# Minibinder substitutions against a Bet v I/major latex protein

The target is a Bet v I/major latex protein domain-containing protein from Cucurbitaceae.

Target sequence: MGVFTYENEVTSVVPPAKLFKAFILDADNLYSKIIPSHPQTEIVEGNGGPGTIKKITFSHGGELKTIAHRLDVVDEASLTYKYTVLEGDLISETIDQIVKEIKVTEGPDGGSILKSTSVYHTKGDNQLDEGKLKIGEEKGLALLKAAEAYLLANPAEYN

Starting binder: MTIKEAIEKVKELGTDEEKSAFIVKYIRENPDVSSKDANELIRVYEVEVFGPNNEDFADFLEFN

Here is the predicted structure of the unmutated complex.
């Protein structure tokens, strides 16, 4: 059983509270505005706070796939969001658990620094597909930049 | 630069990072751009980066 930790840090010109509210707390609605084939999200337990379970359904390779997240921390005061991936293709034969934490802090000139920490618990001697991990990281950055552009073009939203 | 020129520029740029920097800069420098035009620019960026069928976005979802 292995434990693998990945960290990254991204900057944005959007102020911290606005970025957290839009990109983190209201991500599901924001994605519907910026991604043509956006995922469908359903709350299957809870009310959006800690303990909430979300089911996210999306198309991949012509197949409909589902992942499930349990929210562990949802703290707007500290701009901290933490969740555990409960279900998904990765949560089966290879990976036992994935825990994600996102924290937003003040960056340069009134913008934000978004720090993402991902912890993977592997089953047995299984190894992570680092190529796919890197692609996922690159596309997460691209999504953040799309959200940033949207928020700049729609400054009245999420204030 | 017109919105049509900006759309073509997004397609010409070689990397995701160049494309994202450009759309952010364009929107910041053109605050009077309509929501319709800005959303079109963002949509073109999304297709260029994620592909028309969202395959690369699915990789993001699997690891997030």
């Amino acid at each position: 059983m292995g434990v693998f930790t990945y960290e990254n840090e991204v900057t944005s010109v959007v102020p911290p509270a606005k970025l957290f509210k839009a990109f983190i707390l209201d991500a599901d609605n924001l994605y519907s505005k910026i991604i043509p084939s956006h995922p469908q999200t359903e709350i299957v337990e809870g009310n959006g706070g800690p303990g909430t379970i979300k089911k996210i359904t999306f198309s991949h390779g012509g197949e409909l796939k589902t992942i499930a997240h349990r929210l562990d921390v949802v703290d707007e005061a500290s701009l901290t969001y933490k969740y555990t991936v409960l279900e998904g293709d990765l949560i089966s034969e290879t990976i036992d658990q994935i825990v994600k934490e996102i924290k937003v802090t003040e960056g340069p000139d009134g913008g934000s620094i978004l720090k993402s920490t991902s912890v993977y618990h592997t089953k047995g001697d299984n190894q992570l597909d680092e190529g796919k991990l890197k692609i996922g990281e690159e596309k997460g950055l691209a999504l953040l930049k799309a959200a940033e552009a949207y928020l700049l073009a729609n400054p009245a939203e999420y204030n | 630069m017109t919105i049509k020129e900006a759309i073509e520029k997004v397609k010409e740029l070689g990397t995701d990072e160049e494309k994202s920097a450009f759309i952010v800069k364009y929107i910041r420098e053109n605050p009077d751009v309509s929501s319709k035009d800005a959303n079109e620019l963002i949509r073109v960026y999304e297709v260029e980066v994620f592909g028309p069928n969202n395959e690369d976005f699915a990789d993001f979802l699997e690891f997030n």

All structures and binding outcomes here come from computation, not experiment.

## N54T + D56E

The first mutant makes N54->T + D56->E in the starting binder, which serves as the template until a mutant outranks it. Loop residue N54 touches target S37 and hydrogen-bonds to its backbone, while D56 in helix 4 lies against target K139. In short, binding is predicted not to change.

T54 keeps the hydrogen bond, and E56 forms a salt bridge with target K139. The new charge pair brings no evident benefit in this combination, and the template stays.

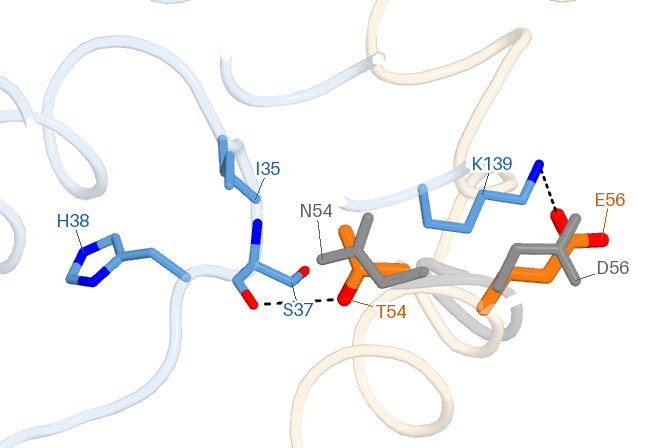
N54->T + D56->E near target S37 and K139, with old side chains gray, new ones orange and target residues blue. The close-ups each come from a single predicted structure, whose polar contacts are dashed; the discussion ignores those that don't recur across predictions.

## F63I

F63->I replaces a helix 4 ring that contacts target L90, Y120, K132 and L133. Introducing it leaves predicted affinity about the same.

I63 keeps target L90 and L133 and reaches G136 and E137. Its backbone still bonds to target K100 but no longer to Y120, and binder E62 gains a salt bridge with target K132. These gains and losses may cancel.

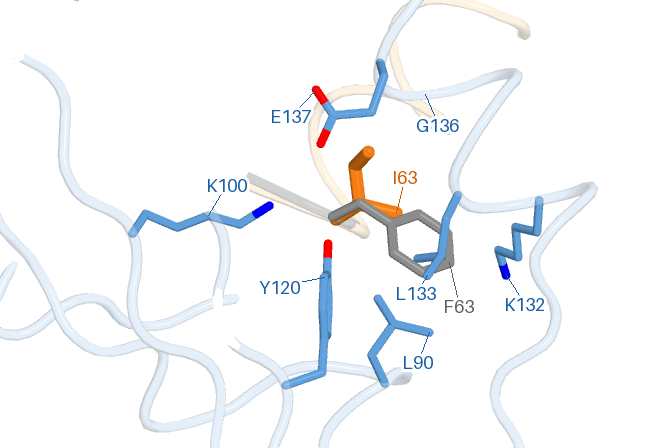
F63->I among target L90, K100, Y120 and L133.

## N64Y

N64->Y alters the binder's C-terminal residue, which hydrogen-bonds to target K100 and, through its backbone, to H69 and Y83. The mutant is modelled as equivalent to the template.

Y64 loses those bonds and rests against target H69. Contact from the ring may compensate for the missing polar interactions.

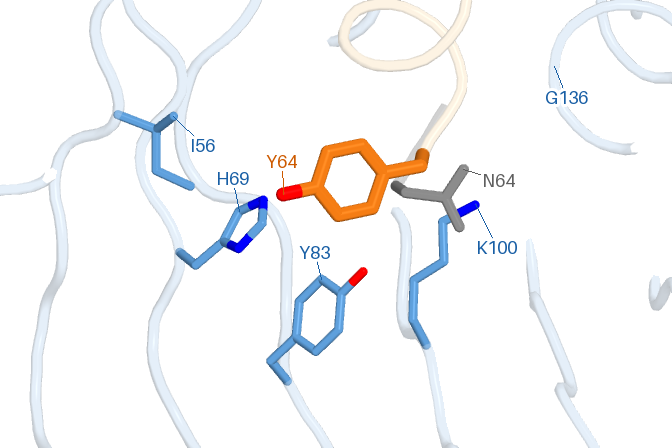
N64->Y beside target H69, Y83 and K100.

## D56G

D56->G removes the helix 4 side chain that lies against target K139. The computed verdict is strongly stabilizing for binding, and this mutant becomes the template.

G56 only grazes target K139, so contacts do not explain the gain. Glycine may permit a backbone shape that seats the helix better, or avoid the cost of stripping water from a carboxylate. Either would fit the lack of improvement in the earlier mutant carrying glutamate.

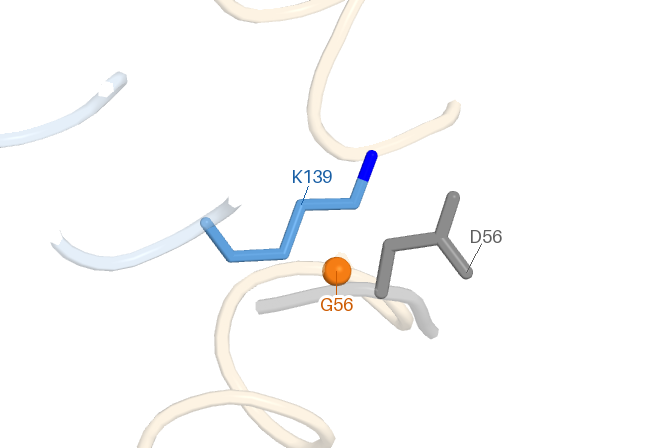
D56->G next to target K139.

## I23M + N54G

I23->M + N54->G changes a helix 2 residue touching target A149 and the loop residue bonded to the backbone of target S37. The prediction flags an affinity gain, and both substitutions join D56->G in the template.

M23 still meets target A149, G54 hardly reaches target S37, and binder E55 gains contact with target H60. Flexible methionine may fit better over the small alanine, or glycine may relax the loop. This mutant alone cannot separate the two.

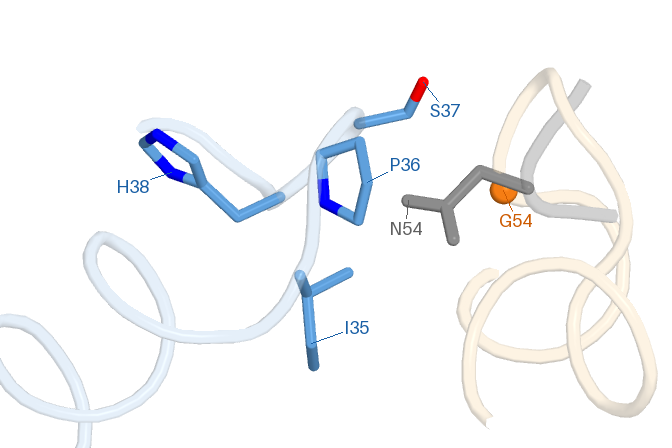
N54->G beside target P36, S37 and H38.

## F57L

F57->L shrinks a helix 4 side chain that sits among target Y31, I35, P39 and L143. The complex is predicted to hold about as tightly as the template's.

L57 keeps all these neighbours except target Y31, and binder E55 slips off target H60. A smaller hydrophobic residue seems sufficient for this largely nonpolar patch.

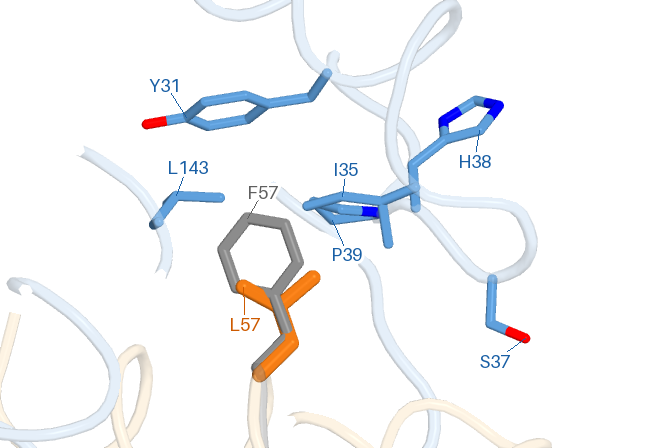
F57->L among target Y31, I35, P39 and L143.

## G54N

G54->N restores the original loop residue where glycine skims target S37. The prediction amounts to no real change, so the template keeps G54.

N54 regains its hydrogen bond to the backbone of target S37, while binder E55 loses contact with target H60. Since reverting costs little, I23->M probably accounts for most of the earlier double mutant's gain.

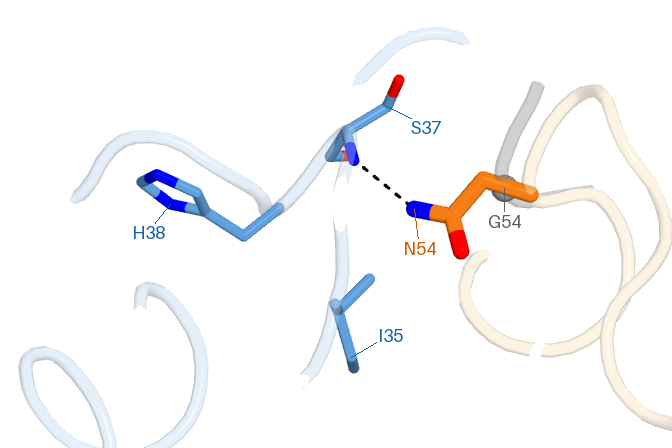
G54->N near target I35, S37 and H38.

## N39T

N39->T alters a helix 3 residue in marginal contact with target Y150 and N154. The substitution leaves computed affinity essentially unchanged.

T39 is similarly peripheral, brushing target K33 and Y150. Binder S35 and R43 gain hydrogen bonds, but binder V24 loses contact with target E148, and the small rearrangements appear to balance.

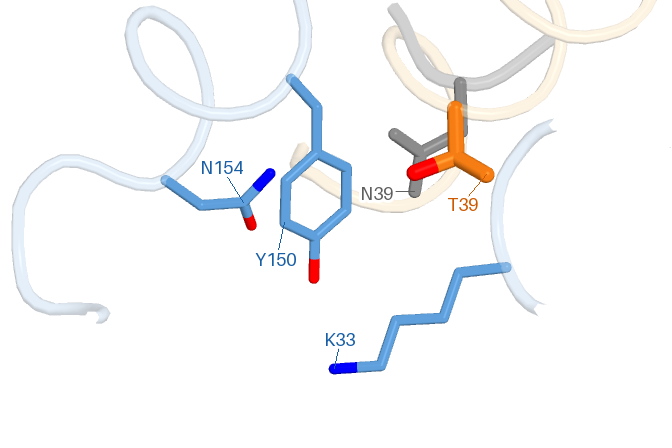
N39->T near target K33, Y150 and N154.

## F57W

F57->W enlarges the helix 4 ring surrounded by target Y31, I35, P39 and L143. In the model, this mutant behaves much like the template.

W57 retains those contacts and adds target H38, but binder E55 lets go of target H60 and G61. Together with the leucine result, this suggests that the patch accepts a range of hydrophobic sizes without rewarding bulk.

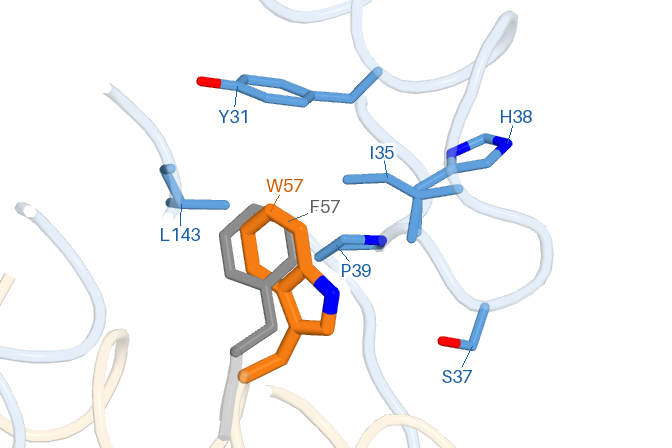
F57->W among target Y31, I35, H38, P39 and L143.

## L61I

L61->I moves the branch point of a helix 4 side chain touching target P39, F58 and I67. The predicted verdict is neutral for binding.

I61 loses target P39 but stays against F58 and I67 on the target's strands, which may preserve enough nonpolar contact.

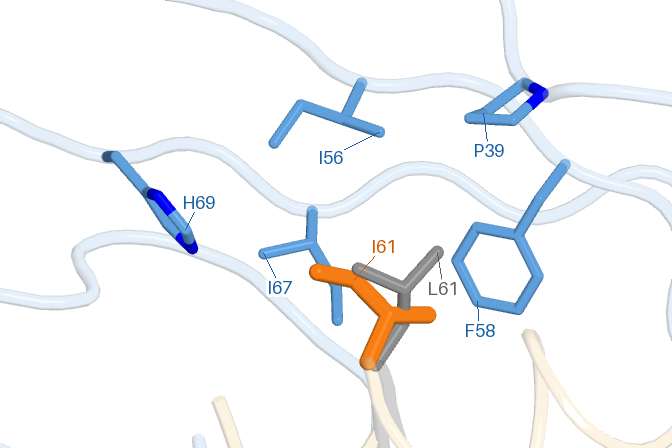
L61->I beside target P39, F58 and I67.

## Y45Q + E55R

Y45->Q + E55->R alters helices 3 and 4. Y45 covers target A142 and A146 and hydrogen-bonds to the A142 backbone, while E55 touches target H60 and bonds to the backbone of target G61. The calculation flags a large affinity loss, and neither substitution is kept.

Q45 scarcely reaches the alanines, and R55 finds no lasting partner. The binder shifts, and its V24, E46 and F50 also lose contacts. Removing the ring, reversing the charge or both could be responsible, as neither substitution is tested alone.

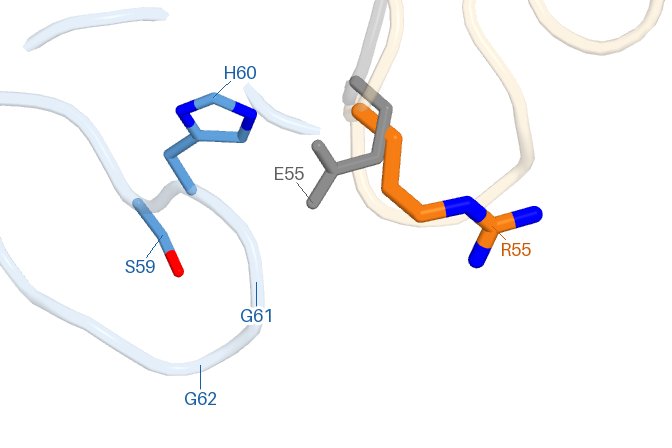
E55->R near target H60, G61 and G62.

## F50M + L61T

F50->M + L61->T changes a helix 3 ring touching target K139, A142 and L143, and the helix 4 leucine against target P39, F58 and I67. The modelled complex is about as tight as the template's.

M50 keeps target K139 and L143, while T61 keeps only target F58. Binder Y45 loses its hydrogen bond, suggesting that this bond is dispensable. New contacts from binder I42 and E46 to target A146 may offset the losses.

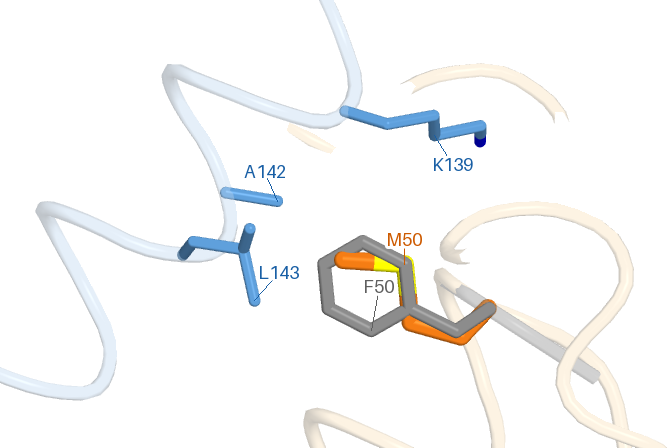
F50->M beside target K139, A142 and L143.

## E46A

E46->A trims a helix 3 glutamate lying against target I35. The upshot is better predicted binding, and the substitution enters the template.

A46 contacts target I34, and binder A38 now meets target A153, although binder Y45 no longer rests on target A142. A small nonpolar group probably suits the target's isoleucines better than a carboxylate, which is costly to shield from water.

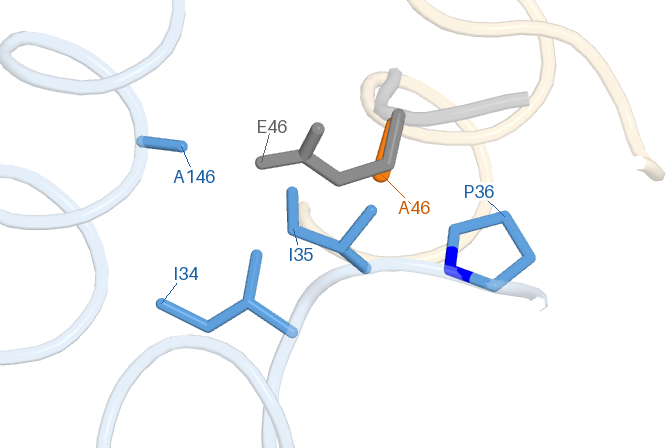
E46->A near target I34, I35 and A146.

## F63W

F63->W expands the helix 4 ring lodged among target L90, Y120, K132 and L133. Introducing it has little effect on expected affinity.

W63 keeps those contacts and the backbone hydrogen bonds, and extends to target L128 and D129. With isoleucine also tolerated, the exact size of this hydrophobic residue seems unimportant.

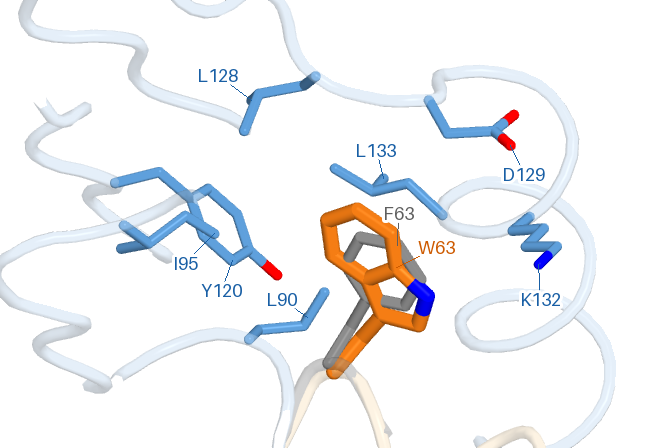
F63->W among target L90, Y120, L128, D129 and L133.

## F60Y

F60->Y adds a hydroxyl to the helix 4 ring lying over target G140 and L143. The mutant is predicted to bind on a par with the template.

Y60 has the same neighbours. The ring probably supplies the useful contact, since the hydroxyl finds no hydrogen-bond partner on the target.

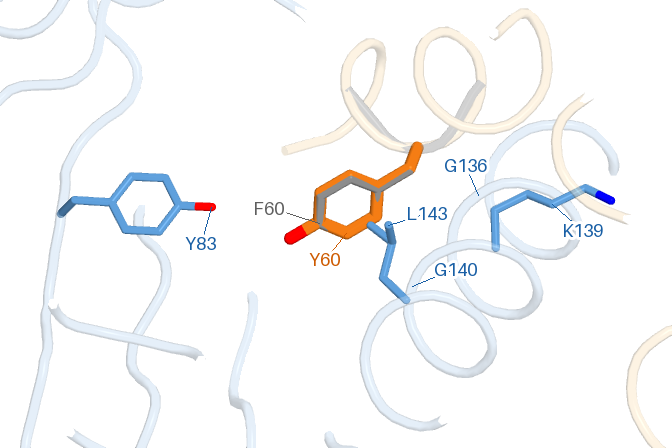
F60->Y beside target G140 and L143.

## I3V

I3->V shortens a helix 1 residue that makes no persistent contact with the target. The prediction points to no effect on affinity.

V3 also stays clear of the target, which likely explains why this conservative substitution matters so little.

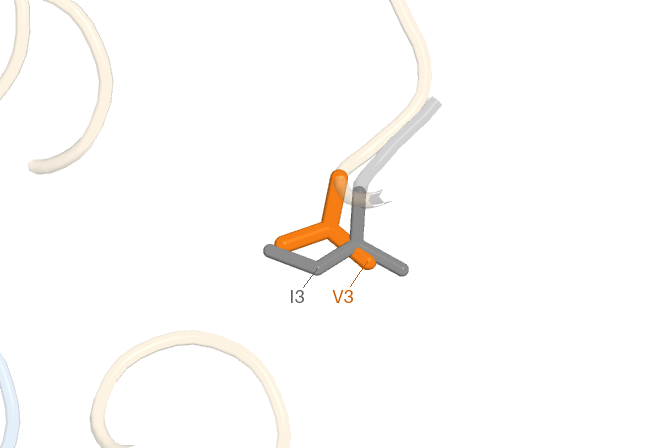
I3->V, with no target residue close enough to draw.

## L61M

L61->M puts an unbranched chain at the helix 4 position facing target P39, F58 and I67. The complex is expected to be about as tight as that of the template, which is retained.

M61 trades target P39 for I56 and keeps F58 and I67. Every residue tried here reaches target F58, which may explain the position's tolerance.

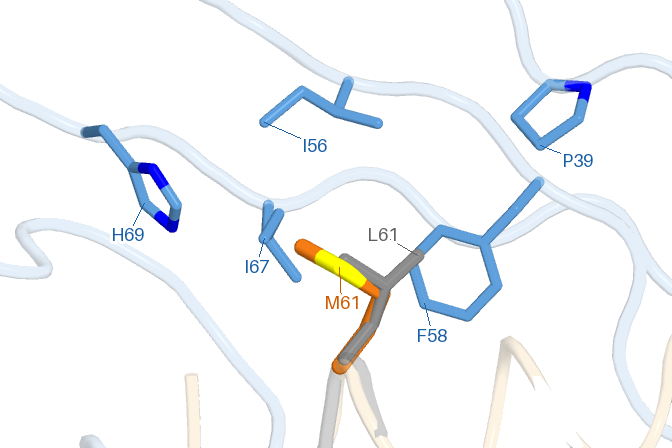
L61->M among target P39, I56, F58 and I67.

## I23M + E46A + N54G + D56G

The best design overall carries I23->M + E46->A + N54->G + D56->G and is predicted to bind far better than the starting binder, with a confidently modelled interface.

Final binder: MTIKEAIEKVKELGTDEEKSAFMVKYIRENPDVSSKDANELIRVYAVEVFGPNGEGFADFLEFN

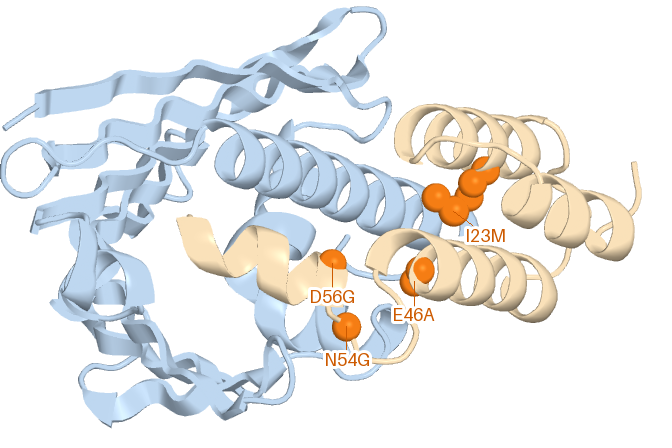
The final complex, with the target pale blue, the binder pale orange and side chains that differ from the start as orange spheres.

## What the target wants from a binder

The predictions favor a largely hydrophobic interface. Binder M23, I27, I42, Y45 and F50 line the target helix spanning K139 to A153. In binder helix 4, F57, F60, L61 and F63 reach nonpolar surfaces that include target I35, F58, L90 and L143. These helix 4 positions accept other hydrophobic or aromatic side chains, but extra bulk brings no predicted gain.

The clearest computed preferences in the binder are glycine over aspartate at 56, alanine over glutamate at 46 and probably methionine at 23. Positions 3, 39, 54 and 64 tolerate the alternatives tried, and an added hydrogen bond or salt bridge does not reliably help. The predictions favor avoiding acidic side chains at binder positions 46 and 56, and keeping binder Y45 and E55, whose joint replacement sharply weakens modelled binding.